The starting design is a 92-residue minibinder set against a bacterial DUF971 family protein.

Target sequence: MQNYIQVKKIWQENDRQLGIIWTDDRKDIFDVVVLRRKCPCALCIDEWTHEPKLKPEDVPETLRPLMIQSVGRYALNIQFDDGHTTGIYTFTYLRELADGA

Starting design: QWINEVTSELIPFLLKIAKEVKNLEELAELIVKKVEEIFREKLDAEVEAEAEVHENYIDVDADVETEDGDKFKMLQRFNRKNGRIQFIFFPQ

Structure prediction before any mutation:
Amino acid sequence: MQNYIQVKKIWQENDRQLGIIWTDDRKDIFDVVVLRRKCPCALCIDEWTHEPKLKPEDVPETLRPLMIQSVGRYALNIQFDDGHTTGIYTFTYLRELADGA
Amino acid sequence: QWINEVTSELIPFLLKIAKEVKNLEELAELIVKKVEEIFREKLDAEVEAEAEVHENYIDVDADVETEDGDKFKMLQRFNRKNGRIQFIFFPQ
Repeated sequence: MQNYIQVKKIWQENDRQLGIIWTDDRKDIFDVVVLRRKCPCALCIDEWTHEPKLKPEDVPETLRPLMIQSVGRYALNIQFDDGHTTGIYTFTYLRELADGA
Repeated sequence: QWINEVTSELIPFLLKIAKEVKNLEELAELIVKKVEEIFREKLDAEVEAEAEVHENYIDVDADVETEDGDKFKMLQRFNRKNGRIQFIFFPQ
């Protein structure tokens, strides 16, 4: 089921926000700072306790993305100007973030 | 791999030419030409790039088809005021 939702369009709404229109025609806007704070990689989330290793206050409001690229047909890799490059955001996870989870 | 080859050449070009060219429309034309050159030379790709000039930044939208028939889009934003360069690479 999750493999059916795809990105129809992706763009930078501005230098702080990423826009996605999904194949179900829903439009979501993501703050890059929020994406960084909720990065799901093993450097940011403890695999065993599921607790954040990253403190929200350690992510500056001036943070900007440098590169966004697809990973297979199921995720995005987002690289940030703080040097963090390991975040892989599945489309499912992005939808959950947009839903307010 | 080719994403890194493209960005490693394009980033220094953008930073250099922005210091030399004051007119945003002229800068946008030079960026488009360079983007098309890079994709043609490094990937033997068919490429069509267009620019949109905004008050503080230039967006370049490149539609690329590789020799193998793979299609993707590069979206590149260059902010003239703060020097930030941002990329999105996404398959079509």

Every verdict on binding here rests on computation, as does every structure, and none on experiment.

The binder's fourth strand runs along a target strand, with binder F87 and F89 making backbone hydrogen bonds to target L66, I68 and S70. Binder I88 packs against target I10, W11 and I68, and the binder's first helix rests on target M67 and Q69.

The first mutant combines Q1S and F90Y. Binder Q1 has no steady target contact, while F90, on the fourth strand, lies against target V7, I10, S70 and L76. The pair is predicted to be beneficial and becomes the running best. S1 also stays clear of the target, Y90 packs on target K9 and I10, and binder F87 gains contact with target M67. Neither substitution can be credited alone.

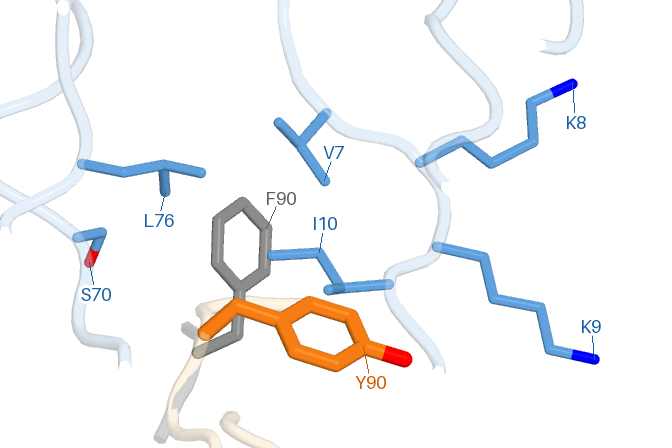
F90Y near target V7, K9, I10, S70 and L76, with the old side chain gray, the new one orange and target residues blue. Dashes in these pictures mark polar contacts in a single prediction; the description keeps to bonds found in a majority of the models.

Next come T7S and R84E. T7, in the first helix, packs on target M67. R84, on the fourth strand, forms a salt bridge with target D81 but also lies against the like-charged R64. Together the substitutions are predicted to be deleterious and are dropped. S7 only grazes M67, and E84 pairs with R64 but now sits near the like-charged D81. Reversing the charge may simply exchange one repulsion for another.

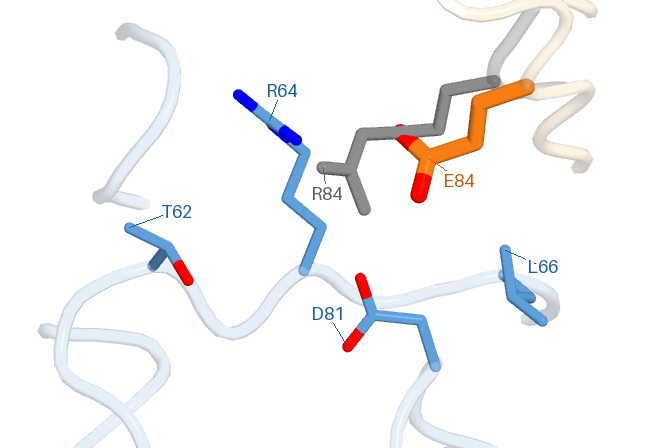
R84E with target R64, L66 and D81.

R84L replaces the same arginine, beside target R64 and D81, with an uncharged residue. It is predicted to be strongly beneficial and joins the running best. L84 packs on target D15 and R64, and binder Q86 gains a hydrogen bond to the D15 backbone. Leucine probably suits this spot because it can lie along the nonpolar stem of R64 without repelling either charge.

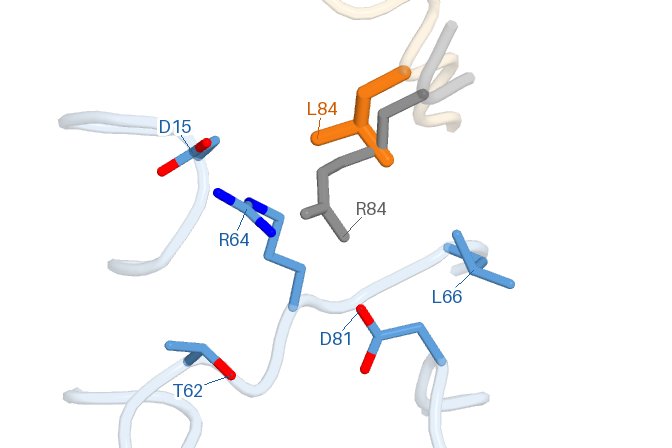
R84L with target D15, R64, L66 and D81.

I11R changes a first-helix residue that has no steady target contact. The substitution is predicted to be beneficial and is kept. R11 only brushes target L66, too little contact to explain the gain.

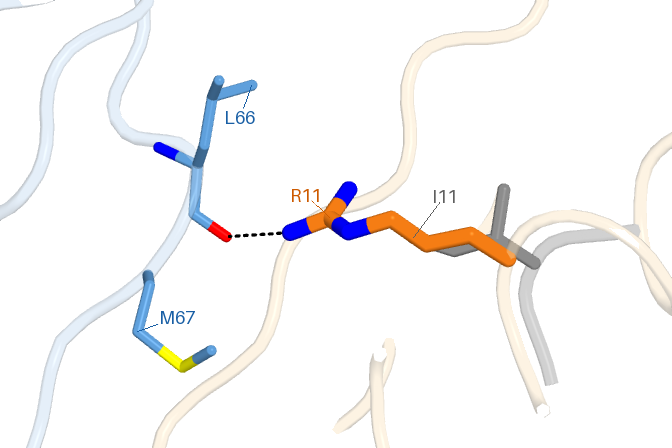
I11R with target L66 and M67.

R77V alters the third strand, where the arginine lightly touches target Q12, N14 and D15. The prediction is strongly deleterious, so R77 stays. Valine only grazes Q12 and the binder shifts, separating its L84 from target D15 and its Q86 from target Q12. A long, positive side chain near the acidic D15 may steady this edge more than its light contacts suggest.

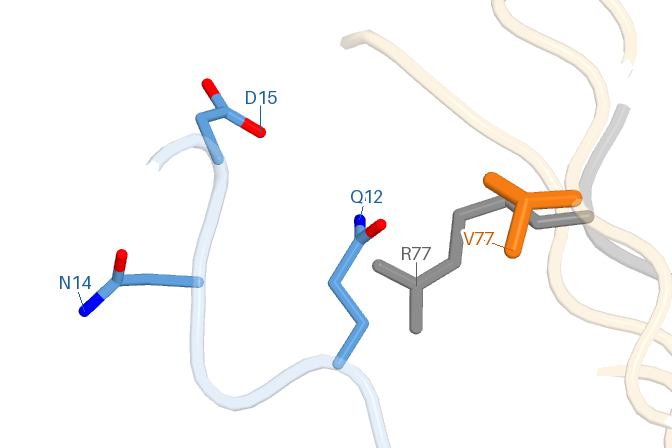
R77V with target Q12, N14 and D15.

Q86S shortens a fourth-strand glutamine that hydrogen bonds to target Q12 and to the backbone of target D15 and P65. This mutant is predicted to be deleterious and is set aside. Serine keeps a bond to Q12 and packs on target L66, but both backbone bonds disappear, probably because it cannot reach far enough.

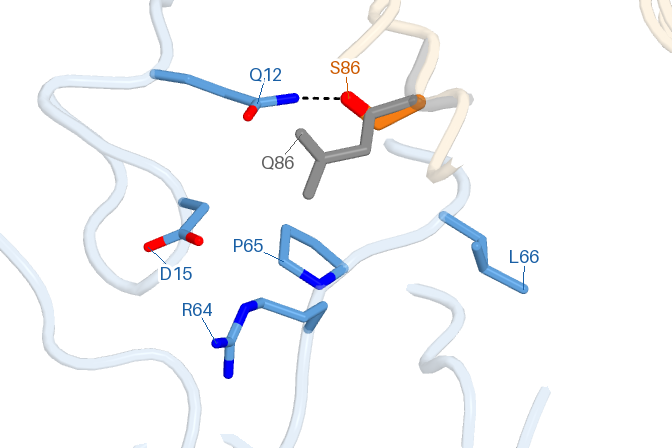
Q86S with target Q12, D15, P65 and L66.

I3L swaps a first-helix isoleucine that packs on target M67 and Q69. The change is predicted to be neutral, and the running best stands. Leucine keeps only Q69, suggesting that this position's contact with M67 is dispensable.

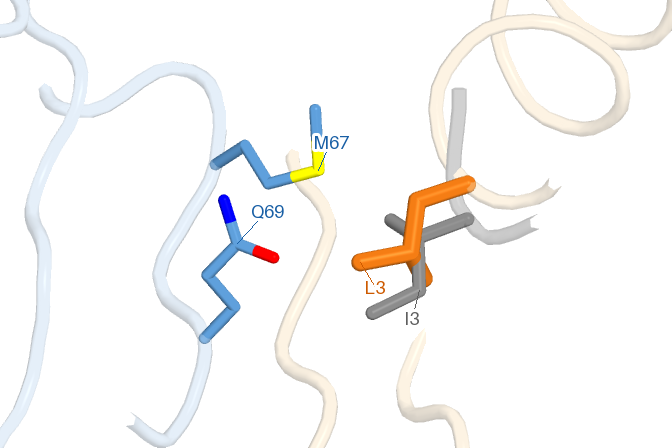
I3L with target M67 and Q69.

The following mutant joins I3P, Y57R and Y90F. I3 touches target M67 and Q69, Y57 on the second strand has no steady contact, and Y90 packs on target K9 and I10. Predicted to be beneficial, the combination becomes the running best. P3 only skims its neighbors and R57 makes no steady contact, but the restored F90 meets target V7, I10, S70, L76 and F91. Binder N4 also gains a hydrogen bond to target Q79, and binder R77 packs on target Q12 and N14. A ring without a hydroxyl may settle better into this largely nonpolar patch, though its share of the gain is unknown.

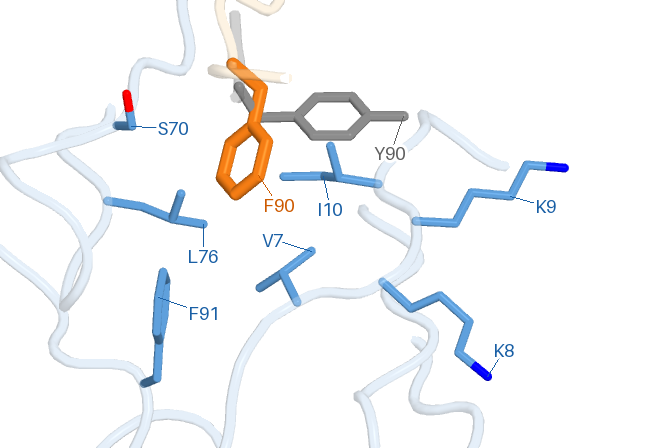
Y90F with target V7, K9, I10, S70, L76 and F91.

F89L and F90L remove neighboring rings, F89 from target M67 and F90 from the patch around target I10 and L76. The result is predicted to be deleterious, and both phenylalanines stay. L89 preserves the strand pairing and packs on target M67 and Q69, whereas L90 retains only I10. The underfilled patch is the likelier cause, although the two changes are not separated.

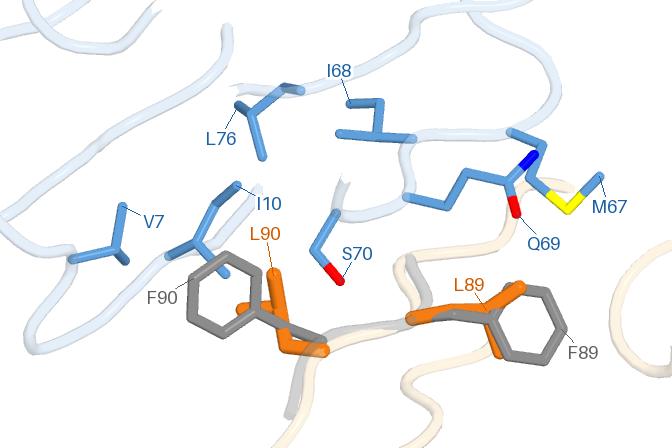
F89L and F90L with target V7, I10, M67, Q69, S70 and L76.

L84F, F87R and P91S all fall on the fourth strand. L84 packs on target D15 and R64, F87 pairs through its backbone with target L66 and I68, and P91 rests on target S70. The set is predicted to be deleterious and is discarded. F84 adds L66, R87 keeps the pairing, and S91 hydrogen bonds to S70. However, binder N4, R11 and Q86 lose hydrogen bonds to target Q79, the L66 backbone and Q12, respectively, which may offset the gains.

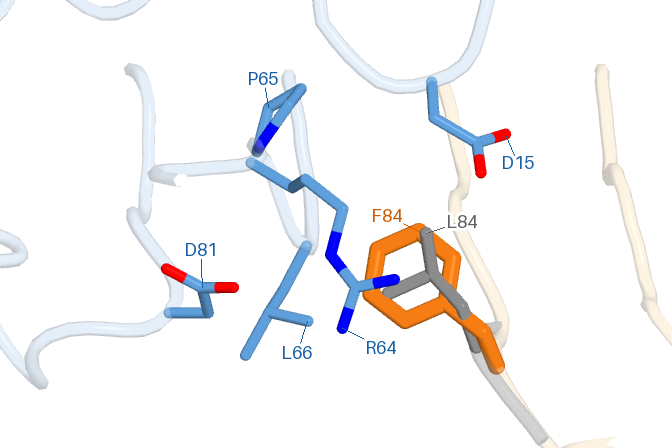
L84F with target D15, R64 and L66.

E36K, in the binder's second helix, and E67P, in a binder loop, replace residues with no steady target contact. They are predicted to be neutral and are not kept. Both new residues stay off the target. The bond from binder N4 to target Q79 vanishes, so it appears to matter little.

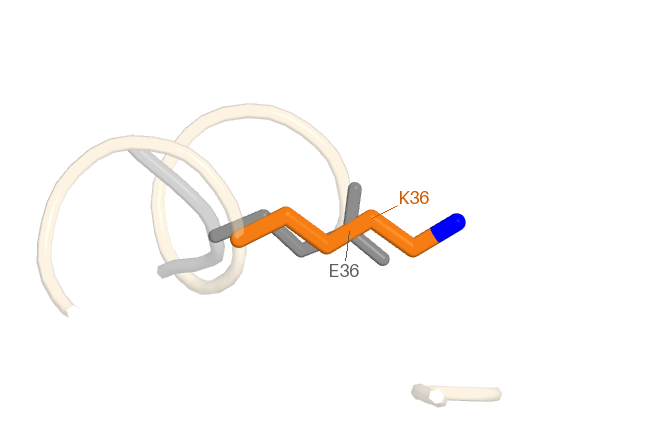
E36K, with no target residue close enough to be drawn.

Another mutant carries P3L, L84A and F87L. P3 skims target M67 and Q69, L84 packs on target D15 and R64, and F87 supplies backbone pairing. This combination is predicted to be strongly deleterious and is dropped. L3 grazes Q69 and L87 still pairs, but A84 loses D15. Binder Q86 also loses its bond to the target P65 backbone, and binder F90 loses target F91. Alanine may be too small at 84, though the other substitutions could contribute.

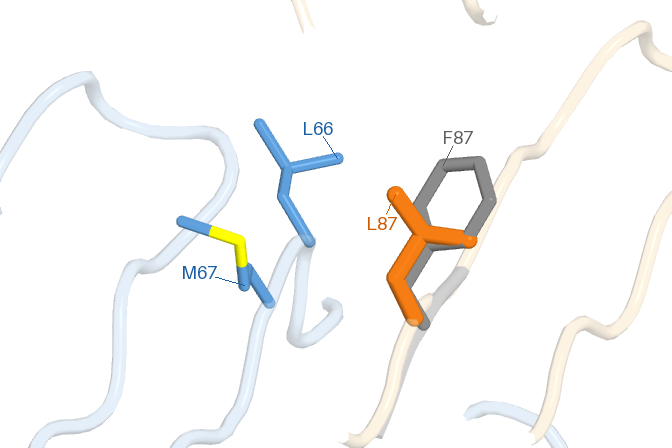
F87L with target L66 and M67.

F90W enlarges the ring that lies against target V7, I10, S70, L76 and F91. With a neutral prediction, F90 remains. Tryptophan keeps all these contacts and adds target Q69, so the patch seems to accept a larger ring without rewarding it.

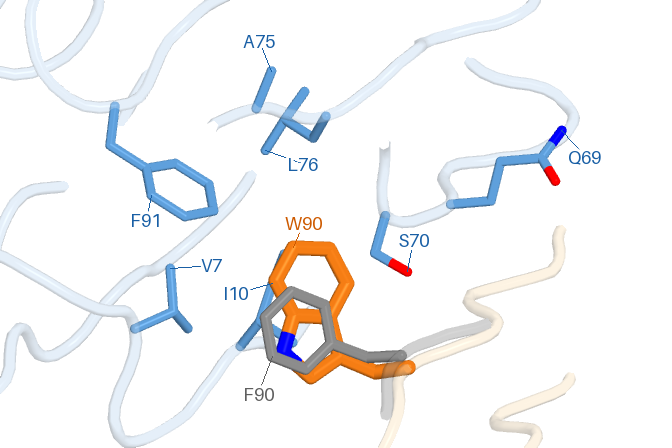
F90W with target V7, I10, Q69, S70, L76 and F91.

Q86L, F87L and P91L put leucines along the fourth strand. Q86 hydrogen bonds to target Q12, D15 and P65, F87 pairs with the target strand, and P91 packs on target S70. The mutant is predicted to be deleterious and is not carried forward. L87 still pairs, L91 reaches target R73, and L86 packs widely, on target Q12 and P65 through I68. Yet the glutamine's hydrogen bonds are gone, as is a salt bridge from binder R77 to target D15. Extra packing may be a poor substitute for these polar links.

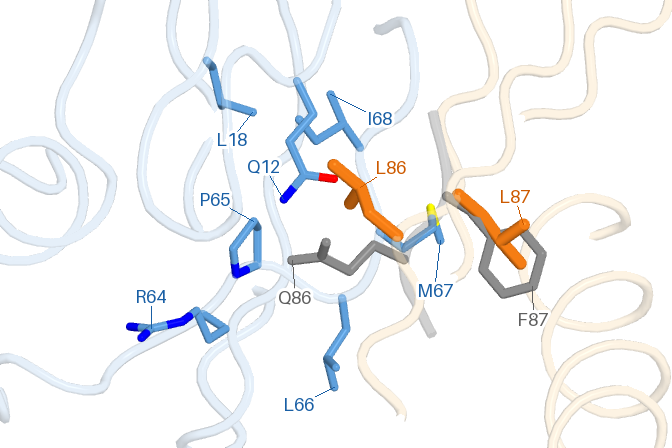
Q86L and F87L with target Q12, P65, L66, M67 and I68.

L75V, L84F and Q86L are tried together. L75, on the third strand, brushes target I10 and W11, L84 packs on target D15 and R64, and Q86 bonds to target Q12, D15 and P65. The predicted effect is deleterious, leaving the running best unchanged. V75 has no steady contact, F84 keeps only R64, and L86 again trades hydrogen bonds for packing. Binder R77 loses target Q12, N14 and D15. Both mutants containing L86 disturb this polar cluster, which implicates that substitution without isolating it.

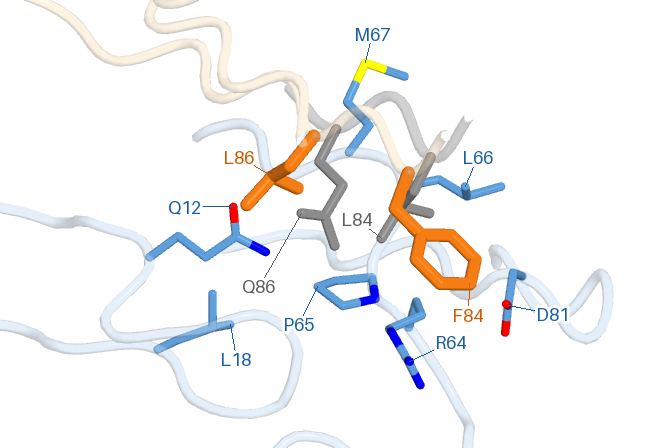
Q86L and L84F with target Q12, R64, P65, L66 and M67.

F87W changes a residue that bonds through its backbone to target L66 and I68. It is predicted to be neutral and is not adopted. The pairing persists, as it does with arginine and leucine, presumably because it depends little on the side chain. Binder N4 and R11 lose their hydrogen bonds at no evident cost.

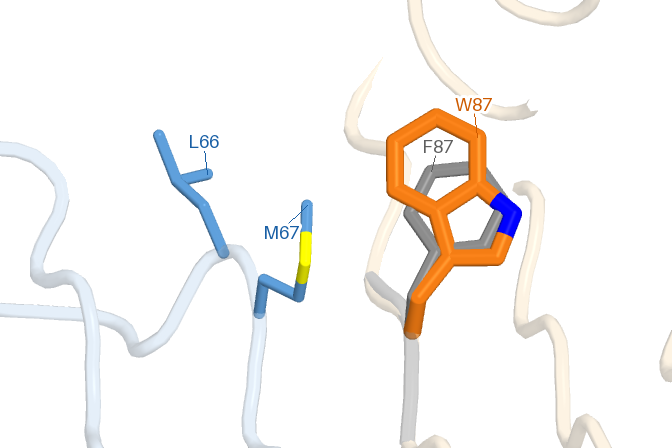
F87W with target L66 and M67.

I85M replaces a fourth-strand residue that only grazes target L66. Here too the prediction is neutral, and I85 stays. Methionine makes the same faint contact, so this side chain probably contributes little.

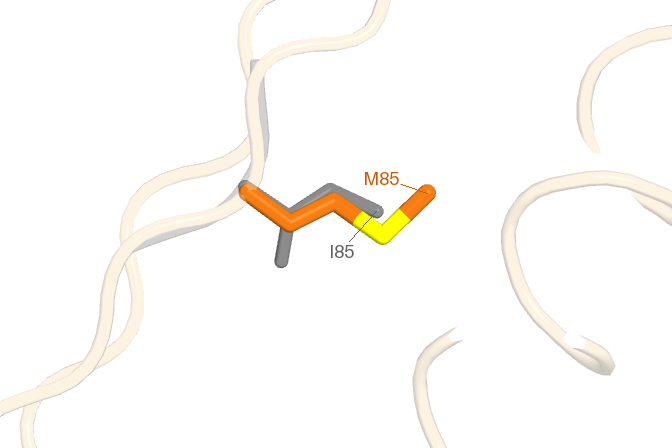
I85M, with no target residue close enough to be drawn.

The overall best carries Q1S, I3P, I11R, Y57R and R84L, with phenylalanine restored at 90. Its interface is modelled with confidence, and it is predicted to bind far better than the start.

Final design: SWPNEVTSELRPFLLKIAKEVKNLEELAELIVKKVEEIFREKLDAEVEAEAEVHENRIDVDADVETEDGDKFKMLQRFNRKNGLIQFIFFPQ

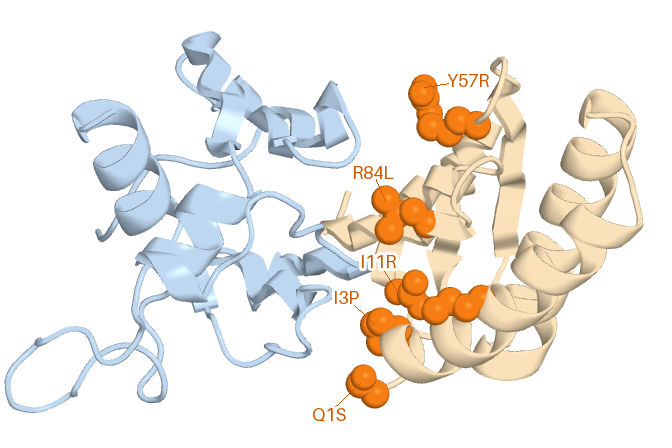
The whole final complex, with the target pale blue, the binder pale orange and the side chains that differ from the start as orange spheres.

For this target, the predictions favor a binder strand whose residues 87 and 89 pair with the backbone of target L66, I68 and S70. Alongside, binder I88 covers target I10, W11 and I68, and position 90 does well with phenylalanine or tryptophan against the patch around target V7, I10, L76 and F91. Position 84 favors leucine, medium-sized and uncharged, beside target R64 and D81. The polar edge around target Q12 and D15 favors long, hydrogen-bonding side chains, glutamine at binder 86 and arginine at 77. Arginine is also favored at binder 11, for less clear reasons.

The predictions argue against a charge at 84 and against shortening 77 or 86. Less directly, since these changes came with others, they disfavor alanine or phenylalanine at 84 and leucine at 86 or 90.